# Reading a nanobody interface with replication protein A

The target is the 70 kDa DNA-binding subunit of replication protein A from ants (Formicidae), possibly a single domain of it: MYNLTEGALEKIMRDIDVPNPVLQVLSYKKLPRNANKDGSGNDRFRLLISDGQKLNSFTMLSAQLNDLITKNILNDYAICEITKYFMSSVYNNGEYKRVMLILDMEVLVSGDQVGNKIGNPTNIEMKP

The starting binder is a nanobody of 112 residues: EVQLVESGGGLVQAGGSLRLSCVASGIIDGMEEMAWYRQPPGNERDWVATIAGRYTFYADSVKGRFTVSRDNAKNTLYLQMNSLEPEDTATYYCWDFFQDIWGQGTLVTVSS

The predicted pose of the binder on its target:
Amino acid sequence: MYNLTEGALEKIMRDIDVPNPVLQVLSYKKLPRNANKDGSGNDRFRLLISDGQKLNSFTMLSAQLNDLITKNILNDYAICEITKYFMSSVYNNGEYKRVMLILDMEVLVSGDQVGNKIGNPTNIEMKP
Amino acid sequence: EVQLVESGGGLVQAGGSLRLSCVASGIIDGMEEMAWYRQPPGNERDWVATIAGRYTFYADSVKGRFTVSRDNAKNTLYLQMNSLEPEDTATYYCWDFFQDIWGQGTLVTVSS
């Protein structure tokens, strides 16, 4: 069993830097495209991540990392080291949401090898 | 609504320099991750550079020659292109990640 960086997500959501956290990516979802696009451009992916204690579903994969998904390097239950990230505030439908943006990561263990969710993490419900 | 407008393209000789601008208009919130892409004639759109927070990233083909930056007070993204090569000939587009919008592009032609 890999050692996830437990507690990392609560710290990150409170703007406390956690260098290179090891997290589990439980799943991902492709976001719908802007209706005014002609179909060109980059897909955007939202991740559900876990530190073993907490979940965060307001996590986005930066577009330059999309090939991790399209080449099936990053898949459900993968254990990843997040090597660059930051928190951004995004205005949507009249409110700000805090979004974790992952800019660089390494897949340490393929999700096929992990096979399930580690621990019983619960949702982070904190708002900015 | 946010709109992106690129400018600064043109004809330049190999070895020359050009600075592209991308001005965002409208509601500006969410410009935390922006990128430059380019589409060479007859080819697909390729990633060039990304700026996100304090971080910058570059495609291998432009690393050391191109610099992405932004001026948040002017809502403007820049691409400084040095040591241009004919292979850099393309239409250059800026893209905002969170709004998922593109500019109309600016043509760069590098002659030998």

The site spans several target strands, a helical stretch at Ala63 and Gln64, and a loop region bearing Asn34, Asn42 and Arg44. Of the nanobody's binding loops, CDR1 reaches the target's Tyr91 and Ser62, CDR2 covers its Lys84, Phe86 and Leu103, and CDR3 lies across its Arg44, Met60 and Leu101. Numbering runs sequentially along each chain and follows no antibody scheme.

All structures and binding effects here are computed estimates that await experimental confirmation. Each design is compared with the template, the best design up to that point.

## CDR1 and the target's tyrosines

The swap I28T changes a CDR1 isoleucine that has no consistent contact with the target. It is predicted to weaken binding, and the starting design remains the template. The variant cannot be placed reliably on the target, so contacts offer no explanation; Ile28 may help shape its own loop.

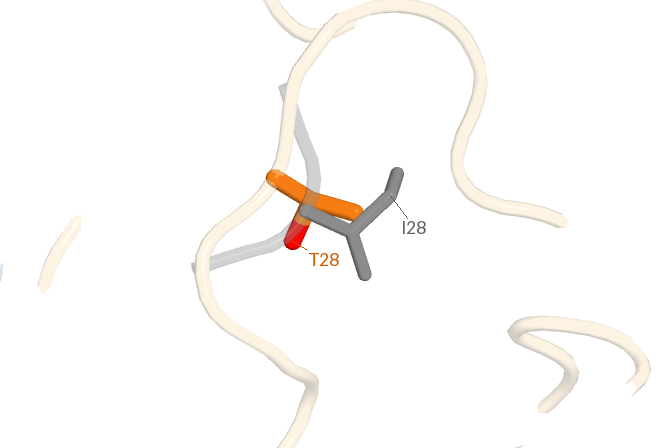
I28T overlaid on the earlier design's pose, with the old side chain gray and the new one orange; target residues, blue in the close-ups, are too distant to appear here. Here and below, any dashes link polar atoms that lie close in one sampled model; the text goes by what most predictions agree on, which may be fewer bonds.

Next door, D29H replaces an aspartate that rests against the target's Tyr91 and Tyr96 and hydrogen-bonds to Tyr96. This swap is predicted to strengthen binding, and His29 enters the template. Histidine makes the same contacts, so they alone do not explain the gain. Its ring may suit aromatic neighbours better than a charged carboxylate does.

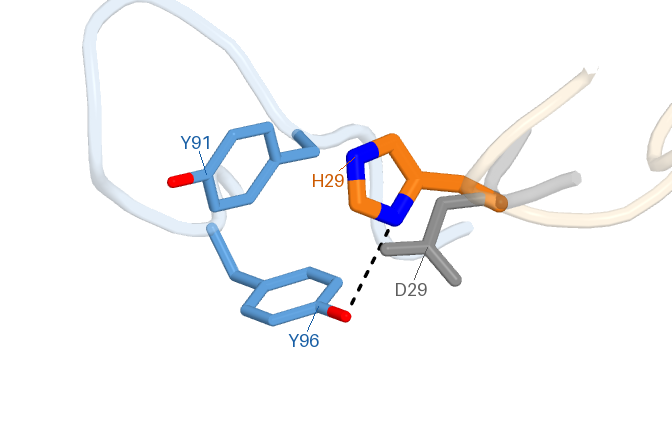
D29H beside the target's Tyr91 and Tyr96.

## CDR3 against the target's Arg44

F97P alters a phenylalanine that touches the target's Arg44, Met60, Ala63 and Leu101 while its backbone hydrogen-bonds to Arg44. Predicted binding weakens sharply, and the swap is dropped. No dependable complex emerges. Proline removes the aromatic ring, restricts the backbone and lacks an amide hydrogen, any of which could disrupt this arrangement.

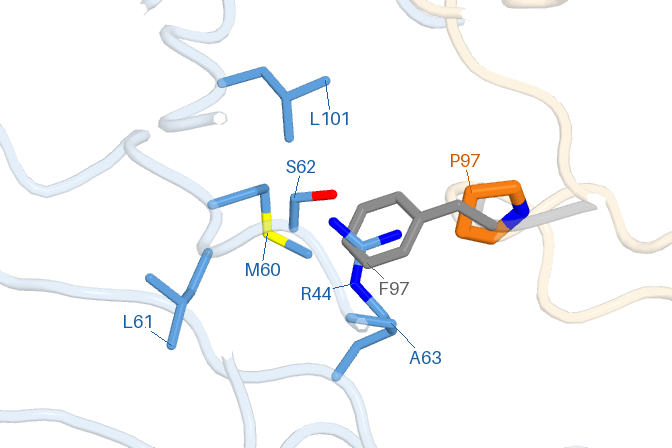
F97P with the target's Arg44, Met60, Ala63 and Leu101.

F97Y adds a hydroxyl to the same ring, among the same neighbours. It is predicted to strengthen binding, and Tyr97 is carried forward. The tyrosine gives up contact with the target's Leu101, keeps the others, and hydrogen-bonds to the backbone of target Leu61. The likely benefit is a polar anchor added to largely preserved ring packing.

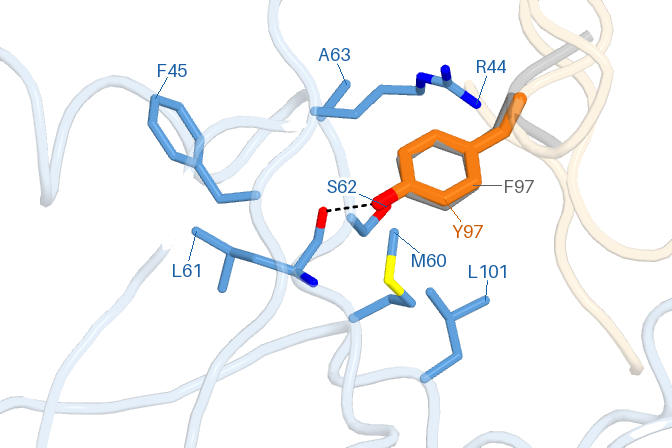
F97Y near the target's Arg44, Met60 and Leu61.

F98Y makes the same chemical change at Phe98, which lies against the target's Val90, Val99 and Leu101 and bonds to Arg44 through its backbone. Here the swap is predicted to weaken binding greatly, so Phe98 stays. The variant's placement is uncertain, but a hydroxyl among these nonpolar side chains would probably shed water without finding a partner.

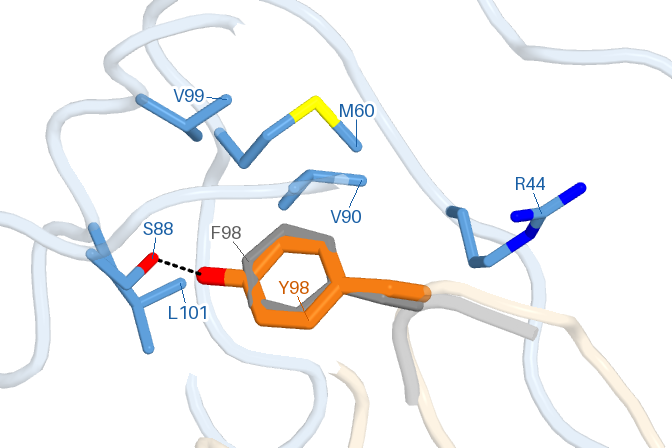
F98Y among the target's Val90, Val99 and Leu101.

The next design pairs Y55F with Y97Q. In the template, Tyr55 of CDR2 touches the target's Lys84 and Leu103, while Tyr97 packs against target Arg44, Met60 and Ala63 and bonds to Leu61. Much weaker binding is predicted, and neither swap is kept. There is no trustworthy pose to inspect. Losing the ring at 97 is a plausible cause, although the two effects cannot be separated.

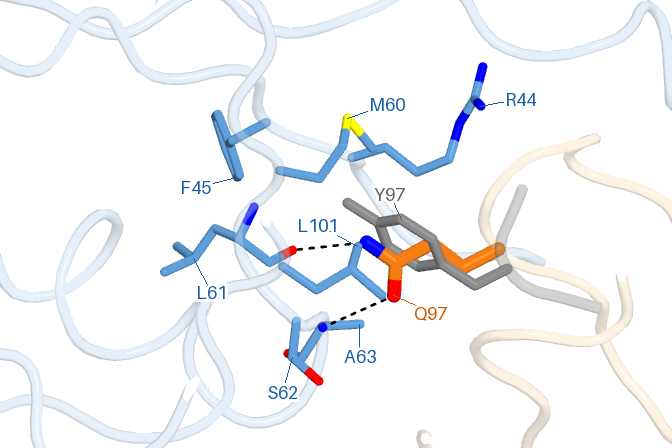
Y97Q with the target's Arg44, Met60, Leu61 and Ala63.

Y97M alone exchanges that tyrosine, with its ring packing and bond to target Leu61, for a flexible nonpolar chain. This is predicted to weaken binding severely, leaving the template unchanged. The complex is again poorly defined. Hydrophobic bulk seems insufficient here without the flat shape of a ring.

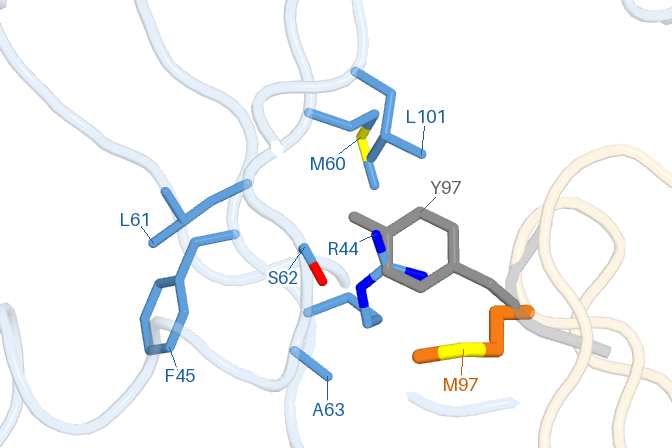
Y97M alongside the target's Arg44, Met60 and Leu61.

## CDR1 along the target's strands

H29S shortens the histidine, which in this template touches the target's Tyr91 and hydrogen-bonds to Tyr96. Binding is predicted to weaken, so His29 remains. Serine only grazes the two tyrosines, and a new contact between binder Glu32 and target Phe86 does not compensate. Serine is probably too short for this position.

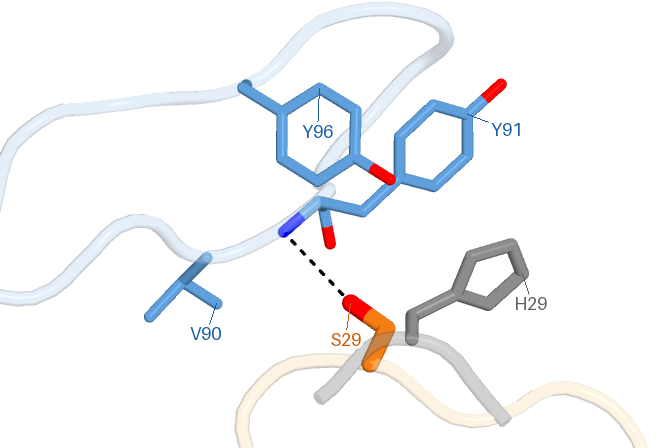
H29S near the target's Val90, Tyr91 and Tyr96.

E32L puts leucine in place of a glutamate lying against the target's Ser88. The design is predicted to bind more strongly and becomes the template. Leu32 reaches the target's Val90 and Leu101, a nonpolar patch that probably suits it better than a charge. Other contacts shift too: binder Tyr97 gains packing with target Leu61 and Ser62, while binder Glu33 and Phe98 lose touch with Leu101.

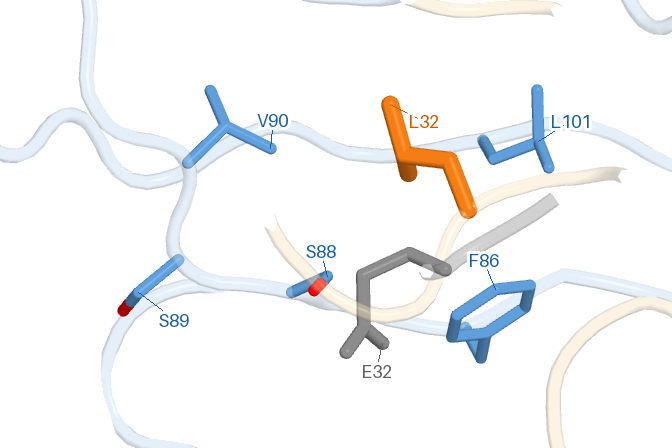
E32L with the target's Ser88, Val90 and Leu101.

## Across CDR3 and CDR2

Q99K changes a CDR3 glutamine whose backbone hydrogen-bonds to the target's Asn34. Predicted binding is essentially unchanged, and the template keeps Gln99. Lysine makes the same bond, which probably explains the tolerance, since a backbone contact need not depend on the side chain.

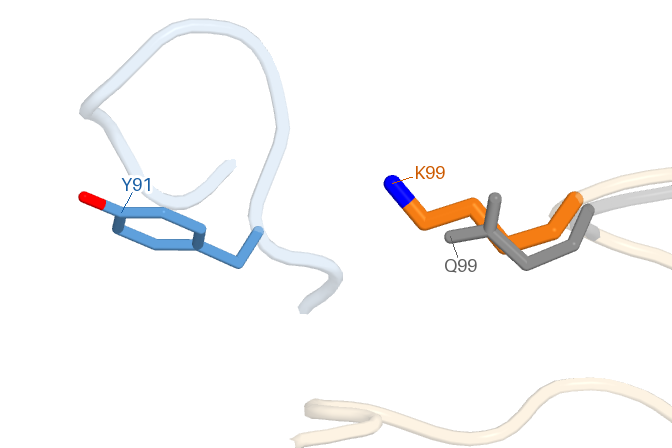
Q99K with the target's Tyr91.

In CDR2, G53N adds a side chain where glycine only brushes the target's Phe86. The swap leaves predicted binding about level and is not adopted. Asn53 does settle against Phe86, but the cost of partly burying a polar amide may cancel the extra packing.

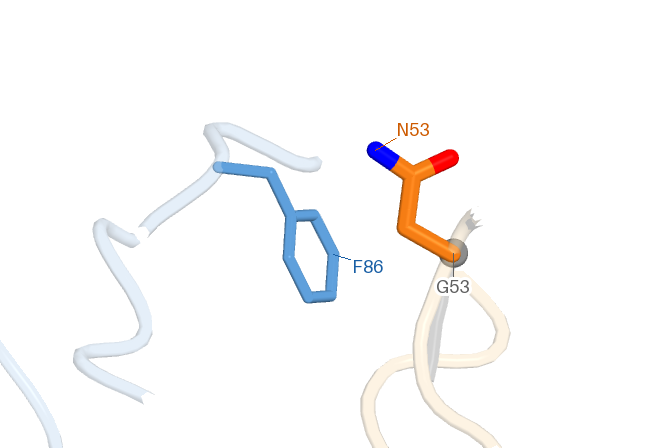
G53N beside the target's Phe86.

Y55K replaces the tyrosine covering the target's Lys84 and Leu103. It is predicted to weaken binding and is set aside. Lys55 still touches Lys84 but loses Leu103, and, among other shifts, binder Ala52 parts from target Phe86. Placing two positive charges together while giving up nonpolar contact is the likely penalty.

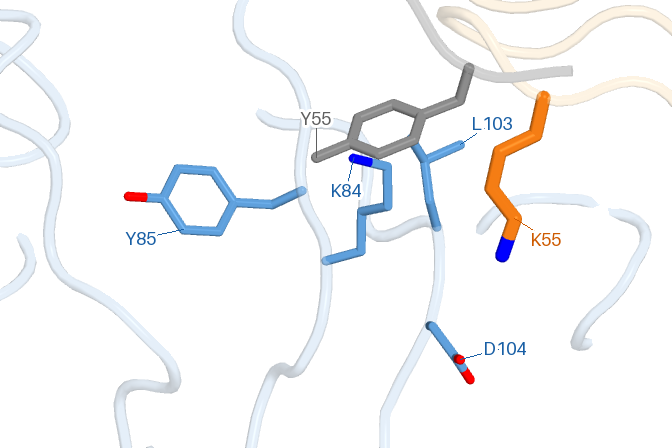
Y55K near the target's Lys84 and Leu103.

Y97V substitutes a small branched residue for the tyrosine, now packed against the target's Arg44, Met60, Leu61 and Ser62. The prediction is weaker binding, so Tyr97 stays. Valine touches only Arg44 and makes neither of the tyrosine's hydrogen bonds, suggesting that it cannot fill the space. The contacts do not explain why it costs less than methionine.

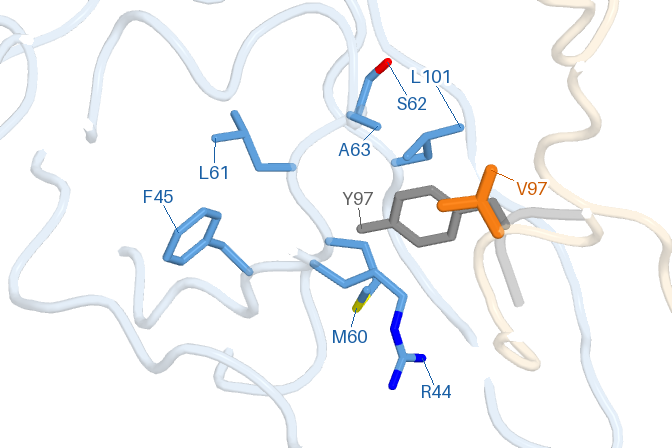
Y97V with the target's Arg44, Met60, Leu61 and Ser62.

T50I changes a CDR2 threonine that rests against the target's Gln64. A large weakening of binding is predicted, and Thr50 is retained. Isoleucine still touches Gln64, while binder Ala52 loses target Leu103. These modest changes hardly account for so large an effect, but a bulkier group with no hydroxyl may fit poorly beside glutamine and displace the loop.

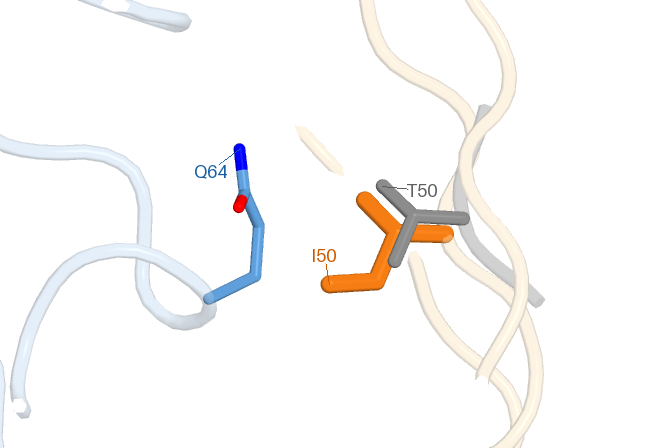
T50I next to the target's Gln64.

## Around the target's Ser62 and Lys84

H29D and Y97F together restore two starting residues. In the template, His29 touches the target's Tyr91 and bonds to its backbone, while Tyr97 bonds to the backbone of target Leu61. The pair is predicted to weaken binding and is discarded. Asp29 turns to target Tyr96, and Phe97 keeps broad packing but lacks the Leu61 bond. Both may contribute, as the earlier single swaps suggest.

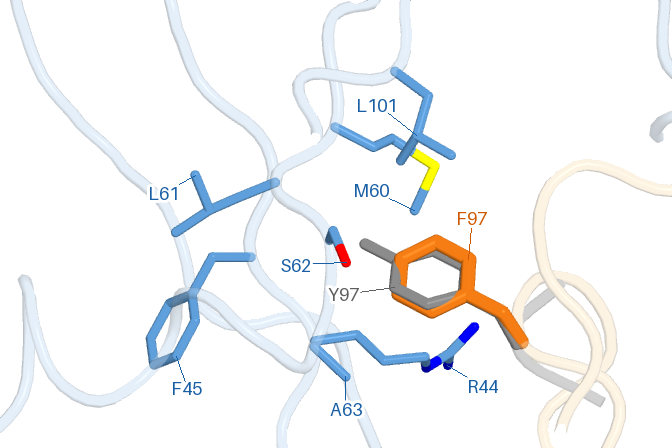
Y97F among the target's Arg44, Met60, Leu61 and Leu101.

A52D and Y97D introduce two carboxylates. The binder's Ala52 sits against target Phe86 and Leu103, and its Tyr97 against target Arg44, Met60, Leu61 and Ser62. This design is predicted to bind far more weakly, so the template stands. No reliable pose is found. Burying charge against either surface could be costly, even with an arginine nearby, but neither swap is tested alone.

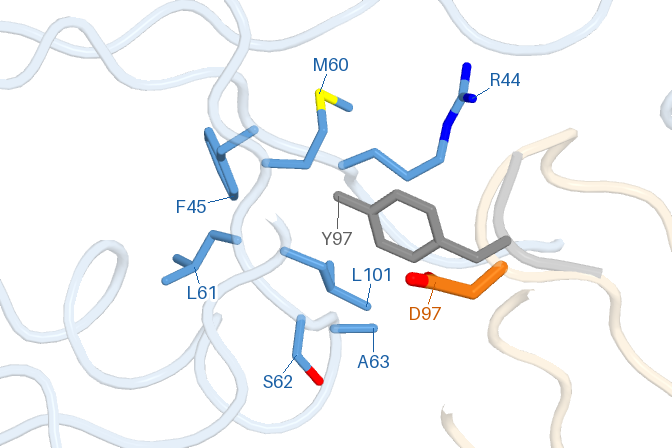
Y97D overlaid on the earlier design's pose, with the target's Arg44, Met60, Leu61 and Ser62.

E33A trims a CDR1 glutamate that touches and hydrogen-bonds to the target's Ser62. The swap is predicted to strengthen binding and joins the template. Ala33 merely skims target Leu101. Among the shifts elsewhere, binder Tyr97 takes over from Leu32 against Leu101, and binder Thr50 now hydrogen-bonds to target Gln64. The glutamate's bond may have been worth less than the cost of crowding a charge into the interface.

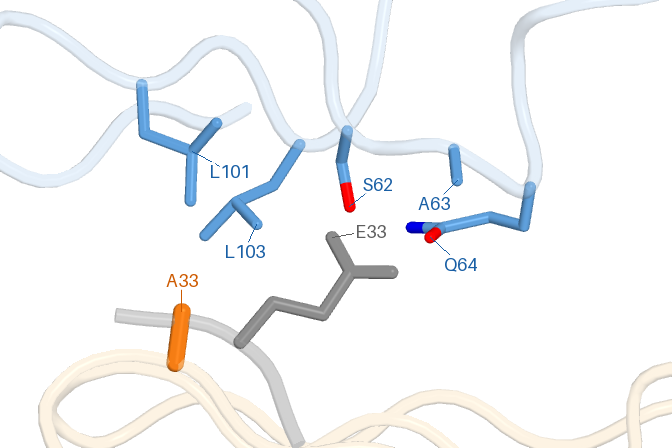
E33A near the target's Ser62, Gln64 and Leu101.

Y55N and F57S replace two CDR2 rings, both lying against the target's Lys84 and Leu103, with smaller polar groups. Together they are predicted to strengthen binding, and both are kept. Asn55 retains both contacts, while Ser57 and the backbone of binder Thr56 hydrogen-bond to Lys84. Farther away, His29 loses a bond to target Tyr96. The lysine may prefer polar partners, though neither swap can be credited alone.

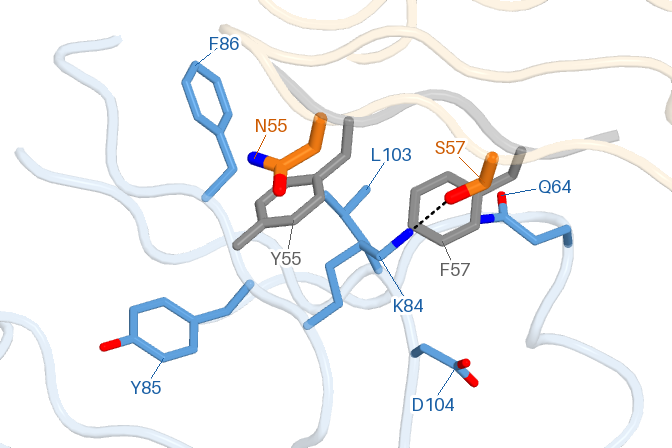
Y55N and F57S with the target's Lys84, Phe86 and Leu103.

## The whole interface

This template is the best design overall. It carries D29H, E32L, E33A, Y55N, F57S and F97Y, has a confidently modelled interface, and is predicted to bind far more strongly than the starting nanobody.

Its sequence is: EVQLVESGGGLVQAGGSLRLSCVASGIIHGMLAMAWYRQPPGNERDWVATIAGRNTSYADSVKGRFTVSRDNAKNTLYLQMNSLEPEDTATYYCWDYFQDIWGQGTLVTVSS

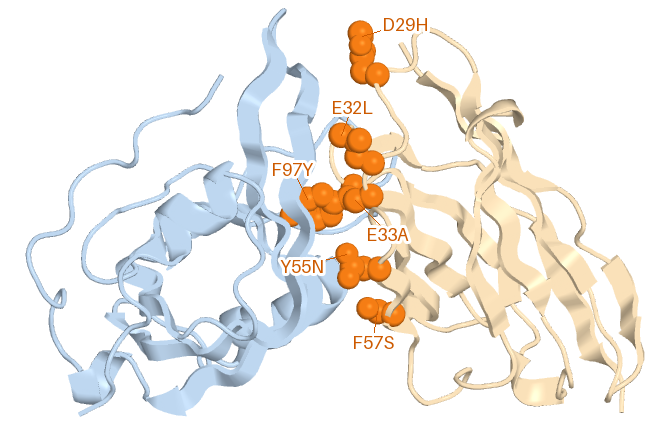
The final complex, with the target pale blue, the binder pale orange and side chains that differ from the start as orange spheres.

The predictions favor an aromatic core in CDR3: tyrosine at 97, where its hydroxyl reaches the backbone of target Leu61, and phenylalanine at 98 against target Val90, Val99 and Leu101. The binder's Trp95 and Asp100 flank this pair and contact target Arg44, Asp100 through a salt bridge, although no swap tests them.

In CDR1, they favor histidine at 29 beside target Tyr91, leucine at 32 against target Val90, a small alanine at 33 and the original isoleucine at 28. In CDR2, they favor threonine at 50 facing target Gln64, and asparagine at 55 combined with serine at 57 around target Lys84, with Ala52 left against target Phe86 and Leu103. Binder positions 53 and 99 tolerate the one swap tried at each.

The predictions argue against losing the ring at 97, adding a hydroxyl at 98, shrinking 29 to serine, or placing isoleucine at 50 or lysine at 55. They also disfavor the acidic residues at 29, 32 and 33, even where those residues make a hydrogen bond.